Substitutions in a nanobody modelled against a ricin B lectin domain-containing protein

A loop tryptophan is the bulkiest residue of the site considered here, on a ricin B lectin domain-containing protein from Mycobacteriaceae. The binder is a nanobody (VHH) of 113 residues. All structures, and all gains, losses and neutral effects described below, are computed estimates rather than measurements.

Target sequence: MARNVVSGTPCTPSPSFVFGMDAQNATLICAASGVWMPTGPLVGEAQVALPCSTPGTTAQQRWAGNEWQTKVPGVPLQCTGPAGISTWTHFAPA

Starting nanobody: DVQLQASGGGSVQAGGSLRLSCVASQNILYLDGAGWYRQVPGSQRERVALIGDGVIDYAGSVEGRFTISRDNAKNSIYLQMNNLKPEDSAVYYCRAHRYGDYWGQGTQVTVSS

Predicted complex (target, then binder):
């Protein structure tokens, strides 16, 4: 996680997308746009595809299992979908 | 985009079994996850079972009776429903995640006493 980053400034989303925080501890994302963009509050670790409670919140992919989930720990996730049936999803690449 | 086709619904007596299938238009290895939901007219759609990469989640009302699985070679997600009860009657929808949220059209399950 990057600290003291500023929304709208350039960033490099390589080798992966990454979260950052500004001076006020607001959560930013460095994704396909190549600039730090606001996103929802980081609530901890989660697993992609599992339920989440509050649309718009964010989490980091937890280190899980020895199968498909060993690929990339810490990958940014967001809580998306209708209230009551929201799930953790990846940020889109483009 | 991902297109989903759900099937396998039907009528069965209480205590019976059904297997639902959901076929994806793209290789399911590229999905972040998938799941089954159900809806009775006049109610909100509710979670039944979710499957991701190495993780599974069931609603408490179906745990021990329903099993979600996937078959990567057939691009399919399954819901095996055993010991069915009248309260399991609903339209069942499959859902998939791949940078977006995709729904199948649903399949009717009717469980009679």
């Amino acid at each position: 996680m990057a600290r003291n980053v500023v929304s709208g400034t350039p960033c490099t989303p390589s080798p992966s997308f990454v979260f950052g925080m500004d001076a006020q501890n607001a959560t930013l994302i460095c994704a396909a746009s190549g600039v730090w963009m606001p996103t929802g509050p980081l609530v901890g670790e989660a697993q992609v595809a599992l339920p989440c409670s509050t649309p718009g919140t964010t989490a980091q992919q937890r280190w899980a299992g020895n199968e498909w989930q060993t690929k990339v720990p810490g990958v940014p996730l967001q809580c998306t979908g209708p209230a009551g049936i929201s799930t953790w999803t990846h940020f889109a690449p483009a | 985009d991902v297109q989903l086709q759900a099937s396998g619904g039907g009528s069965v007596q209480a205590g019976g079994s059904l297997r639902l299938s959901c076929v994806a238009s793209q290789n399911i290895l590229y999905l972040d996850g998938a799941g089954w939901y159900r809806q009775v007219p006049g109610s909100q759609r509710e979670r039944v079972a979710l499957i991701g990469d190495g993780v599974i989640d069931y609603a408490g009302s179906v745990e021990g009776r329903f099993t979600i699985s996937r078959d990567n070679a057939k691009n399919s997600i399954y819901l095996q429903m055993n010991n069915l009860k009248p309260e399991d009657s609903a339209v069942y929808y499959c859902r998939a995640h791949r940078y977006g949220d995709y729904w199948g059209q649903g399949t009717q399950v009717t469980v009679s006493s």

Numbering is sequential along each chain and follows no antibody scheme. In the starting model, the target's Trp68 lies against binder Leu29 and Asp53, while binder Asp32 in CDR1 contacts target Val48 and His90. CDR2 covers target Gln47, Leu50 and Pro51. CDR3 reaches target Ile85, Thr87, His90, Ala92 and Pro93, and the framework's Tyr37 and Trp103 also meet Ile85. Substitutions are always in the binder. Each candidate is made from and compared with the best design so far, called the reference.

1. In our computational screen, Asp57Tyr is predicted to strengthen binding. This CDR2 position touches target Pro51 before and after, but an aromatic ring plausibly suits the nonpolar proline better than a carboxylate does. Elsewhere, binder Arg47 gains hydrogen bonds to the backbone of target Cys52 and Gly84, and binder Asp32 to that of His90, while binder Asp53 leaves Trp68. The candidate becomes the reference.

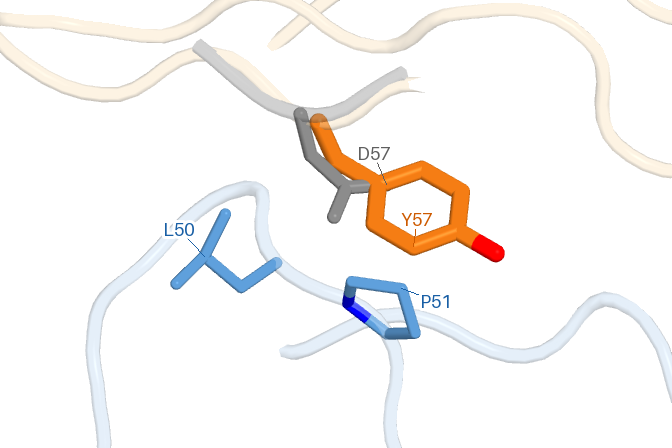
Asp57Tyr beside target Leu50 and Pro51, with the old side chain gray, the new one orange and target residues blue. Throughout, dashed lines are the polar contacts of just the one model drawn; the text follows the consensus of the predictions, so the two can differ.

2. With Asp32Leu, the binder is predicted to end up binding far worse, and no reliable complex emerges. Asp32 in CDR1 rests against target Val48, Thr89 and His90 and hydrogen-bonds to both the side chain and backbone of His90. Leucine is similar in size but has no polar side-chain atoms, which suggests that this polar attachment matters. Asp32 is retained.

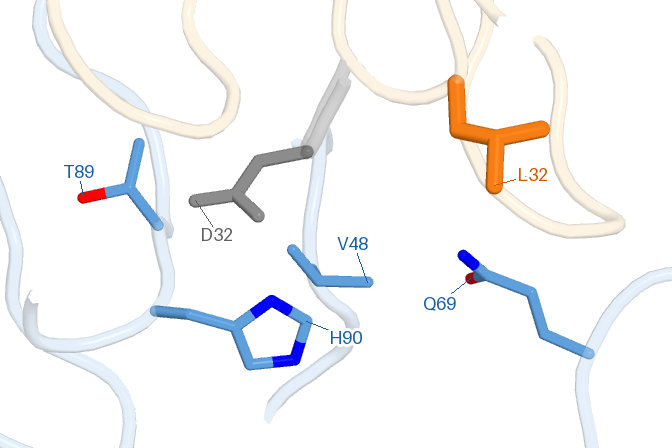
Asp32Leu, laid onto the reference pose, with target Val48, Thr89 and His90.

3. Per the model, Val55Lys probably impairs recognition of the target. Valine at this CDR2 position touches target Gln47 and Leu50, whereas lysine keeps only Gln47. A flexible, charged chain is likely a poorer partner for the leucine. Hydrogen bonds from binder Asp32 to the His90 backbone and from binder His97 to Thr87 also disappear. Val55 stays.

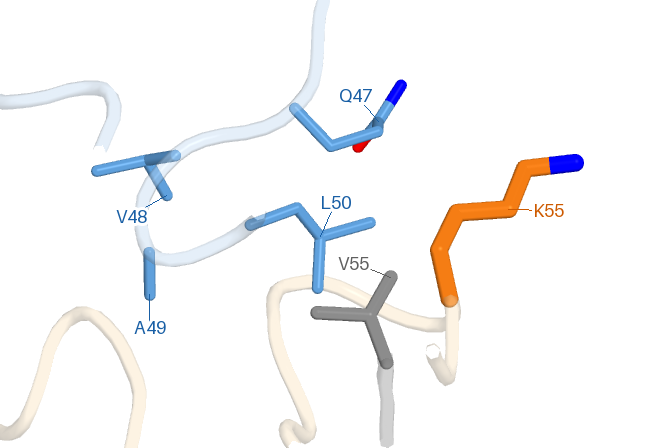
Val55Lys beside target Gln47, Val48, Ala49 and Leu50.

4. Gly54Val is predicted to weaken binding. Neither residue makes lasting contact with the target from this CDR2 position, so the effect is probably indirect: valine may restrict a backbone conformation open to glycine. The neighbouring Val55 loses target Gln47, and binder Asp32 and Arg47 lose their bonds to the His90 and Cys52 backbones. New contacts arise at target Ile85 and Thr87, but the candidate is set aside.

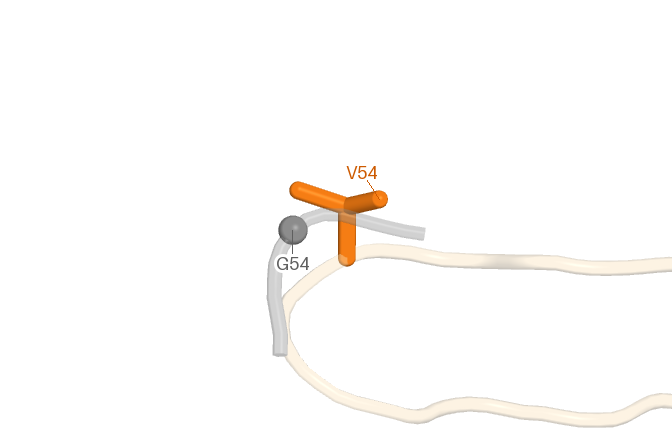
Gly54Val, with the old binder laid onto the new pose and no target residue close enough to draw.

5. As for Ile51Pro/Asp53Asn/Tyr99Phe, predicted binding is much poorer, and the model cannot place the binder with confidence. In the reference, Ile51 and Asp53 of CDR2 respectively graze target Ala49 and touch Gln69, while Tyr99 of CDR3 lies along Phe91, Ala92 and Pro93. Proline could distort the CDR2 backbone, but its effect cannot be separated from the loss of a charge and a hydroxyl. None is kept.

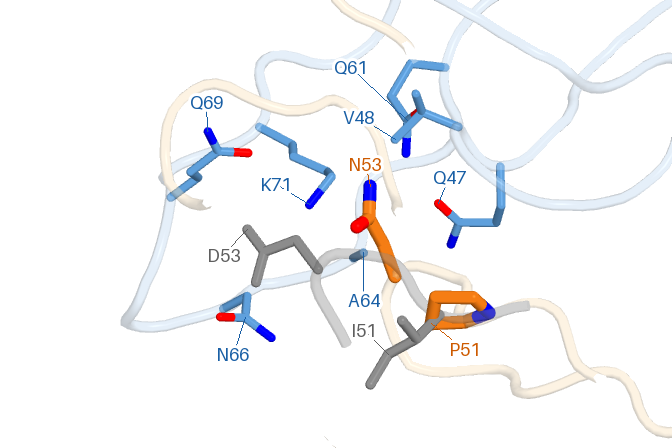
Asp53Asn and Ile51Pro, laid onto the reference pose, with target Gln47, Val48, Asn66 and Gln69.

6. The model suggests that Asp32Glu/Asp53Gly/Gly54Asn impairs recognition. Glu32 keeps the charge but only brushes target Val48, Gln61 and His90, without aspartate's hydrogen bonds, so side-chain length may matter here. Gly53 gives up target Gln69, and Asn54 gains a hydrogen bond to the backbone of target Ala64. Binder His97 also loses Thr87 and Thr89. No single substitution can be blamed, and the reference stands.

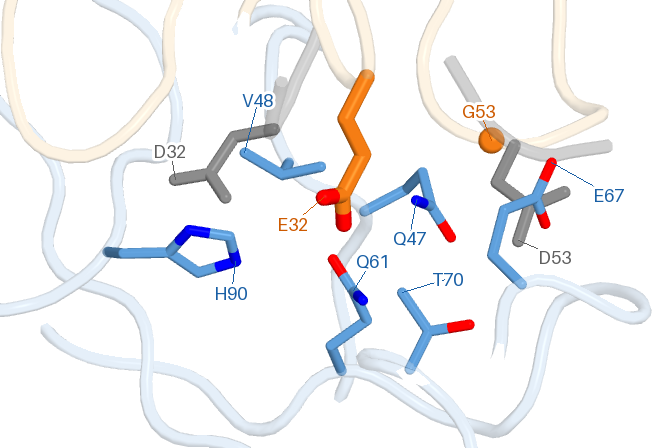
Asp32Glu and Asp53Gly, with the old binder laid onto the new pose, near target Gln47, Val48, Glu67 and His90.

7. In the screen, Gly52Asp/Val55Thr is predicted to weaken binding. Where Gly52 of CDR2 only skims target Ala49, aspartate sits against it and forms a salt bridge with target Lys71. Thr55 keeps target Leu50 but loses Gln47. The cost of burying polar groups beside nonpolar residues may outweigh the new charge pair, although either substitution could be responsible. Both are dropped.

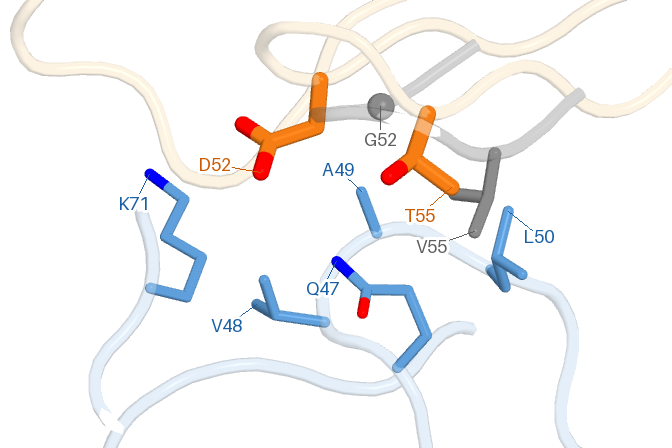
Val55Thr and Gly52Asp with target Gln47, Ala49, Leu50 and Lys71.

8. With Tyr57Asn, the binder is expected to bind worse. Asparagine still touches target Pro51, but the backbone hydrogen bonds that arrived with tyrosine, to target Cys52, Gly84 and His90, are lost, while binder Asp32 gains a salt bridge to Lys71. Since neutral asparagine also falls short of tyrosine, the original aspartate's drawback is probably more than its charge. Tyr57 remains.

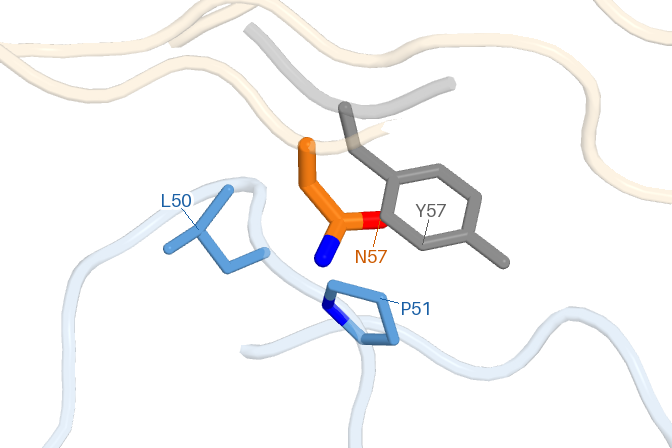
Tyr57Asn beside target Leu50 and Pro51.

9. Per the model, Leu29Asn/Asp53Gly/Arg95Asn probably impairs recognition severely, leaving no dependable binding geometry. Leu29 of CDR1 has no persistent target contact in the reference, Asp53 touches target Gln69, and Arg95 of CDR3 hydrogen-bonds to the Ile85 backbone. Shortening the last two may remove support from separate parts of the interface, but their shares are unresolved. The reference is unchanged.

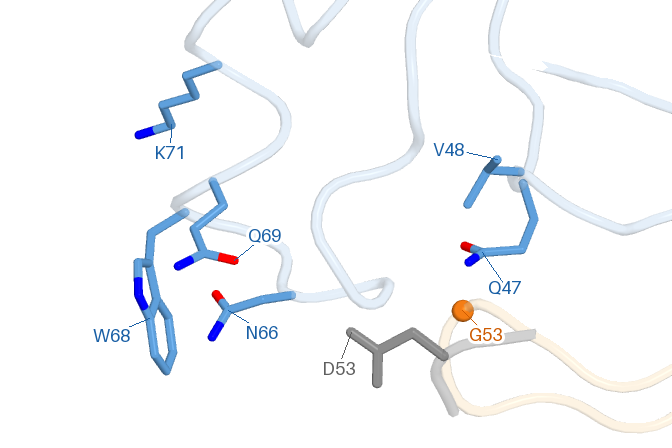
Asp53Gly with target Asn66, Trp68, Gln69 and Lys71.

10. Our calculations predict that Asp32Ile/Val55Leu greatly weakens binding, and they give no trustworthy complex. Isoleucine cannot reproduce the side-chain hydrogen bonding of Asp32 at target His90, and leucine adds bulk against target Gln47 and Leu50. The result resembles Asp32Leu alone, so it says little about leucine at position 55. Neither is adopted.

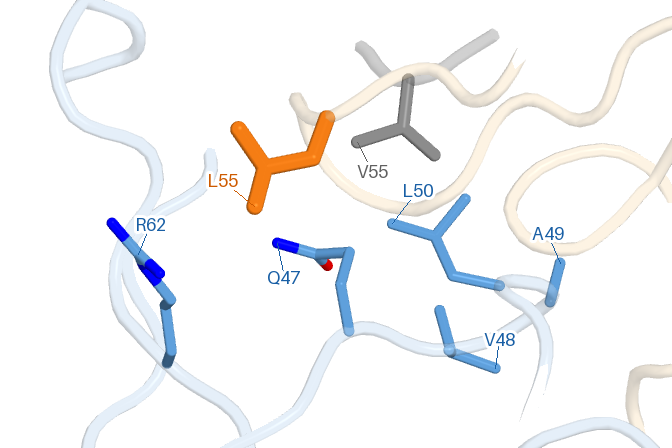
Val55Leu beside target Gln47, Val48, Ala49 and Leu50.

11. As for Tyr57Leu, the binder is predicted to bind about as well as before. Leucine keeps the contact with target Pro51, and binder Arg45 and Arg47 gain contacts at Ile85. The same backbone hydrogen bonds vanish as with asparagine, so their loss does not explain the difference. Tyrosine and leucine instead share substantial nonpolar surface, which is probably what Pro51 favors. The reference keeps Tyr57.

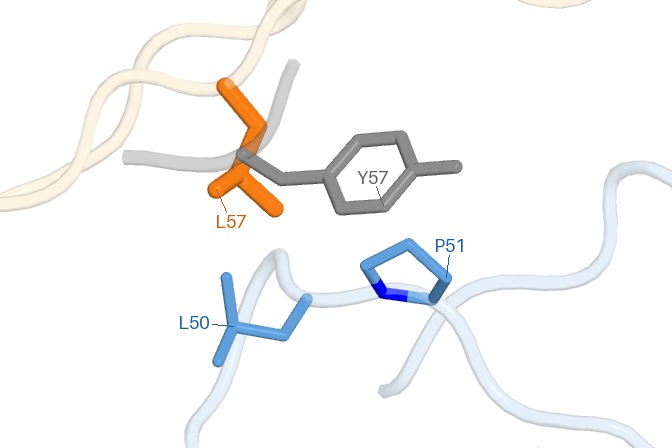
Tyr57Leu beside target Leu50 and Pro51.

12. According to the model, Leu50Arg probably impairs recognition sharply, and the binder finds no convincing placement. The binder's Leu50, in CDR2, also lies against target Pro51. Arginine would bring a long, charged side chain into this nonpolar contact, where it is probably hard to fit or solvate. Leucine is retained.

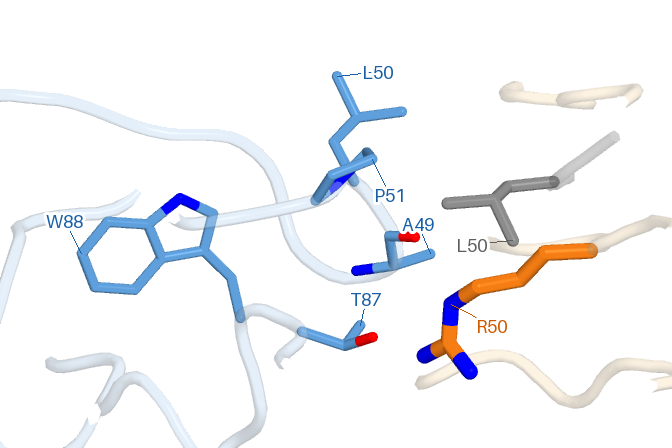
Leu50Arg with target Ala49, Pro51, Thr87 and Trp88.

13. In the screen, Leu29Val/Gly33Leu/Val55Phe is predicted to weaken binding greatly, with no credible docking. In the reference, Leu29 makes no regular target contact, Gly33 of CDR1 just reaches target Ala49, and Val55 meets Gln47 and Leu50. Enlarging the last two could crowd this target loop, although the substitutions are not separated. All are discarded.

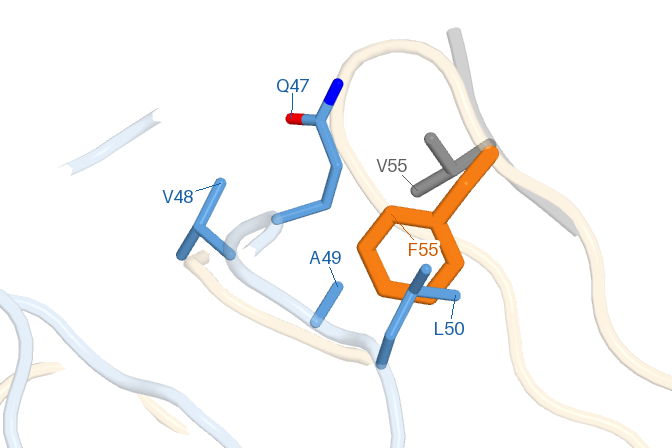
Val55Phe, laid onto the reference pose, beside target Gln47, Val48, Ala49 and Leu50.

14. With Asp32Ile/Arg95Ser, the binder is expected to bind far worse, and its position becomes uncertain. Isoleucine removes the carboxylate facing target His90, and serine is probably too short to replace the bond from Arg95 to the target's Ile85 backbone. The outcome fits the other nonpolar substitutions at position 32 and leaves serine's effect unknown. The reference stands.

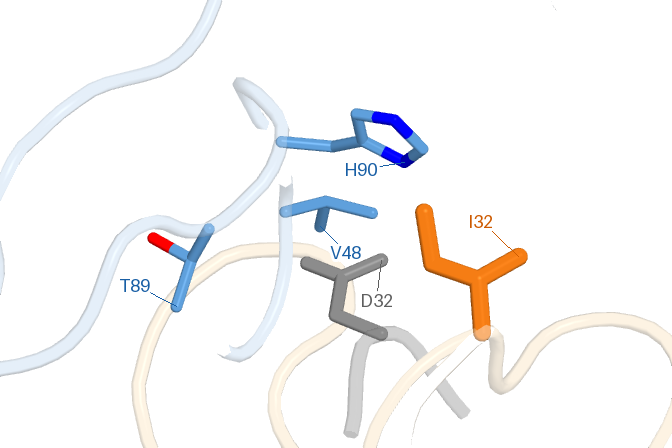
Asp32Ile with target Val48, Thr89 and His90.

15. Per the model, Tyr30Arg/Gly100Arg/Asp101His probably enhances recognition. In CDR3, Asp101 only skirts target Gly81 and Pro82, whereas His101 rests on Thr80 and hydrogen-bonds to its side chain and backbone. Binder His97 loses its bond to Thr87. Positions 30 (CDR1) and 100 (CDR3) make no lasting target contact before or after. The histidine offers the most visible explanation, but the arginines could act through charge or loop shape. All three enter the reference.

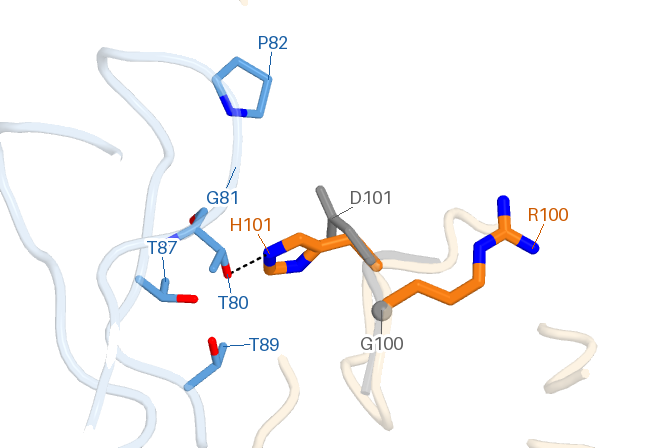
Asp101His and Gly100Arg with target Thr80, Gly81, Pro82 and Thr87.

16. Arg95Asn/His101Phe is predicted to leave binding essentially unchanged. Asn95 loses arginine's bond to the target's Ile85 backbone, which binder Tyr37 now engages. Phe101 gives up the hydrogen bonds to target Thr80 but spreads across Thr80, Gly81, Ile85, Ser86 and Thr87, and binder Asp53 gains Asn66 and Lys71. Broader packing may offset the lost polar contacts, and Arg95 appears replaceable in this setting. Neither substitution is carried forward.

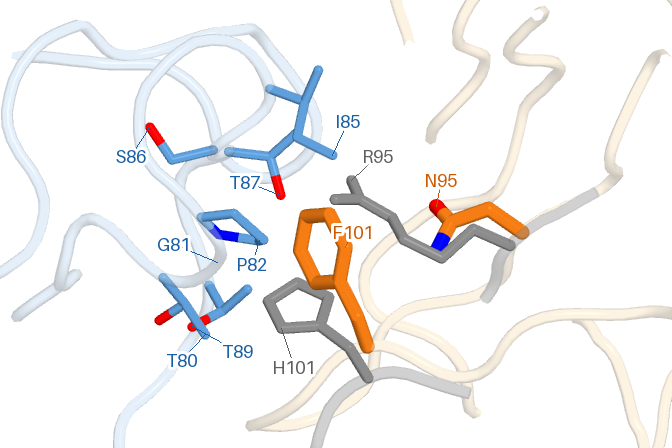
His101Phe and Arg95Asn with target Thr80, Gly81, Ile85, Ser86 and Thr87.

17. As for Asp32Gly/Tyr57Asp, the binder is predicted to bind much worse, without a well-defined complex. Glycine removes the side chain that engages target Val48 and His90, and aspartate returns a charge to the Pro51 contact. The starting design docks with Asp57, which points toward Asp32Gly or the combination as the likelier cause. Both are rejected.

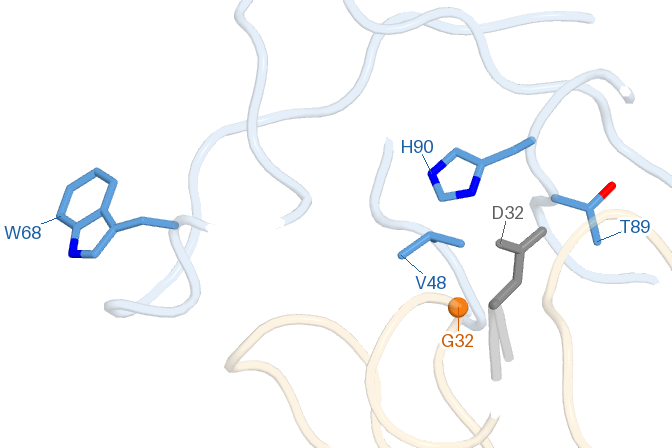
Asp32Gly with target Val48, Trp68, Thr89 and His90.

18. The model indicates that Ala34Met/His97Asp probably enhances recognition. In CDR3, His97 touches target Thr89, whereas Asp97 hydrogen-bonds to Thr87, a natural pairing of carboxylate and hydroxyl. Binder His101 shifts a hydrogen bond from Thr80 to Thr87 while keeping the Thr80 backbone, and binder Asp32 and Arg47 gain contacts with Thr89 and Gly84. Position 34 in CDR1 stays off the target, though methionine might alter the binder's internal packing. The pair shares the credit and enters the reference.

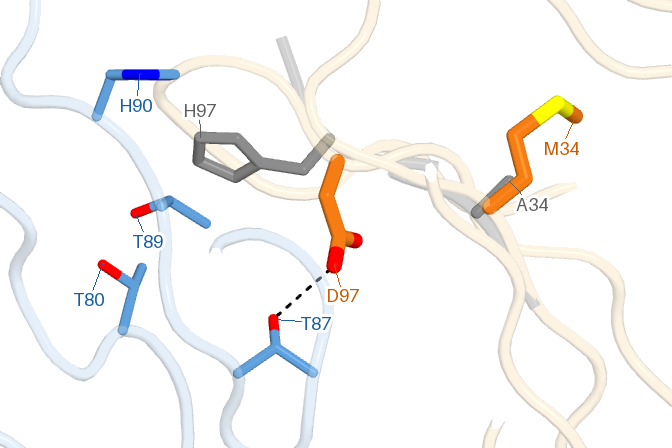
His97Asp and Ala34Met with target Thr80, Thr87, Thr89 and His90.

19. In our computational screen, Asp97His/Arg98Tyr/His101Asp is predicted to weaken binding. His97 returns to target Thr89, and Asp101 to the fringe of Gly81 and Pro82. Tyr98, also in CDR3, loses arginine's faint contact with target His90. The hydrogen bonds from binder positions 95, 97 and 101 to Thr87 disappear, as does the hold on Thr80. This supports a role for that polar network without isolating any member. The reference is kept.

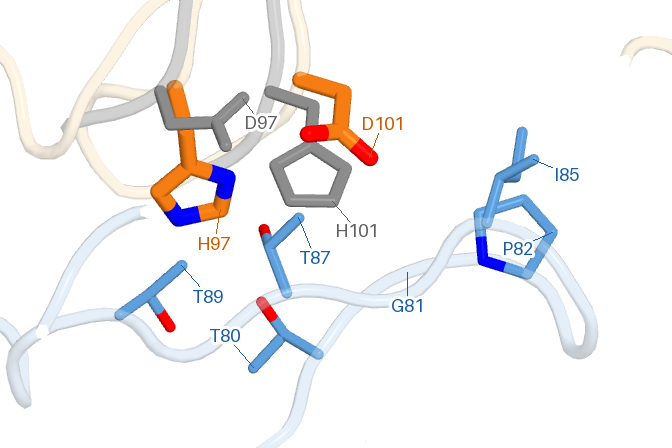
His101Asp and Asp97His with target Thr80, Gly81, Pro82, Thr87 and Thr89.

The best design overall is candidate 18, carrying Tyr30Arg/Ala34Met/Asp57Tyr/His97Asp/Gly100Arg/Asp101His. It is predicted to bind far better than the starting nanobody, with moderate confidence in the modelled interface.

Final nanobody: DVQLQASGGGSVQAGGSLRLSCVASQNILRLDGMGWYRQVPGSQRERVALIGDGVIYYAGSVEGRFTISRDNAKNSIYLQMNNLKPEDSAVYYCRADRYRHYWGQGTQVTVSS

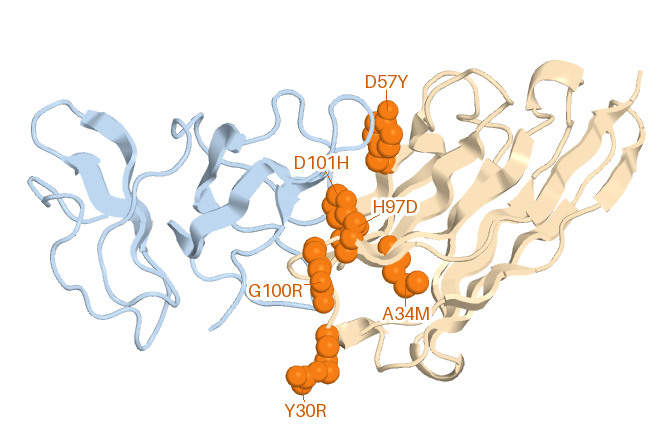
The final complex, with the target pale blue, the binder pale orange and side chains that differ from the start as orange spheres.

The predictions favor a binder that combines short polar contacts with nonpolar cover. At target His90 they favor aspartate at binder position 32, as every candidate replacing it fares worse. At target Pro51 they favor leucine at position 50 and tyrosine or leucine at 57. Beside these, compact Val55 suits target Gln47 and Leu50, and glycine is preferred to valine at 54.

At target Thr80 and Thr87, the favored design places Arg95, Asp97 and His101 as hydrogen-bonding partners, although these rest on combined substitutions and Asn95 with Phe101 does comparably. Binder Tyr37, Arg47 and Trp103 surround target Ile85, Tyr99 covers Phe91 to Pro93, and Leu29 and Asp53 meet Trp68, but none of these is tested alone.

The predictions argue against a nonpolar residue at binder position 32, arginine at 50, lysine at 55 and small polar residues at 57. They also caution against judging a substitution by one new salt bridge or hydrogen bond, since several candidates gain one and are still predicted to bind worse.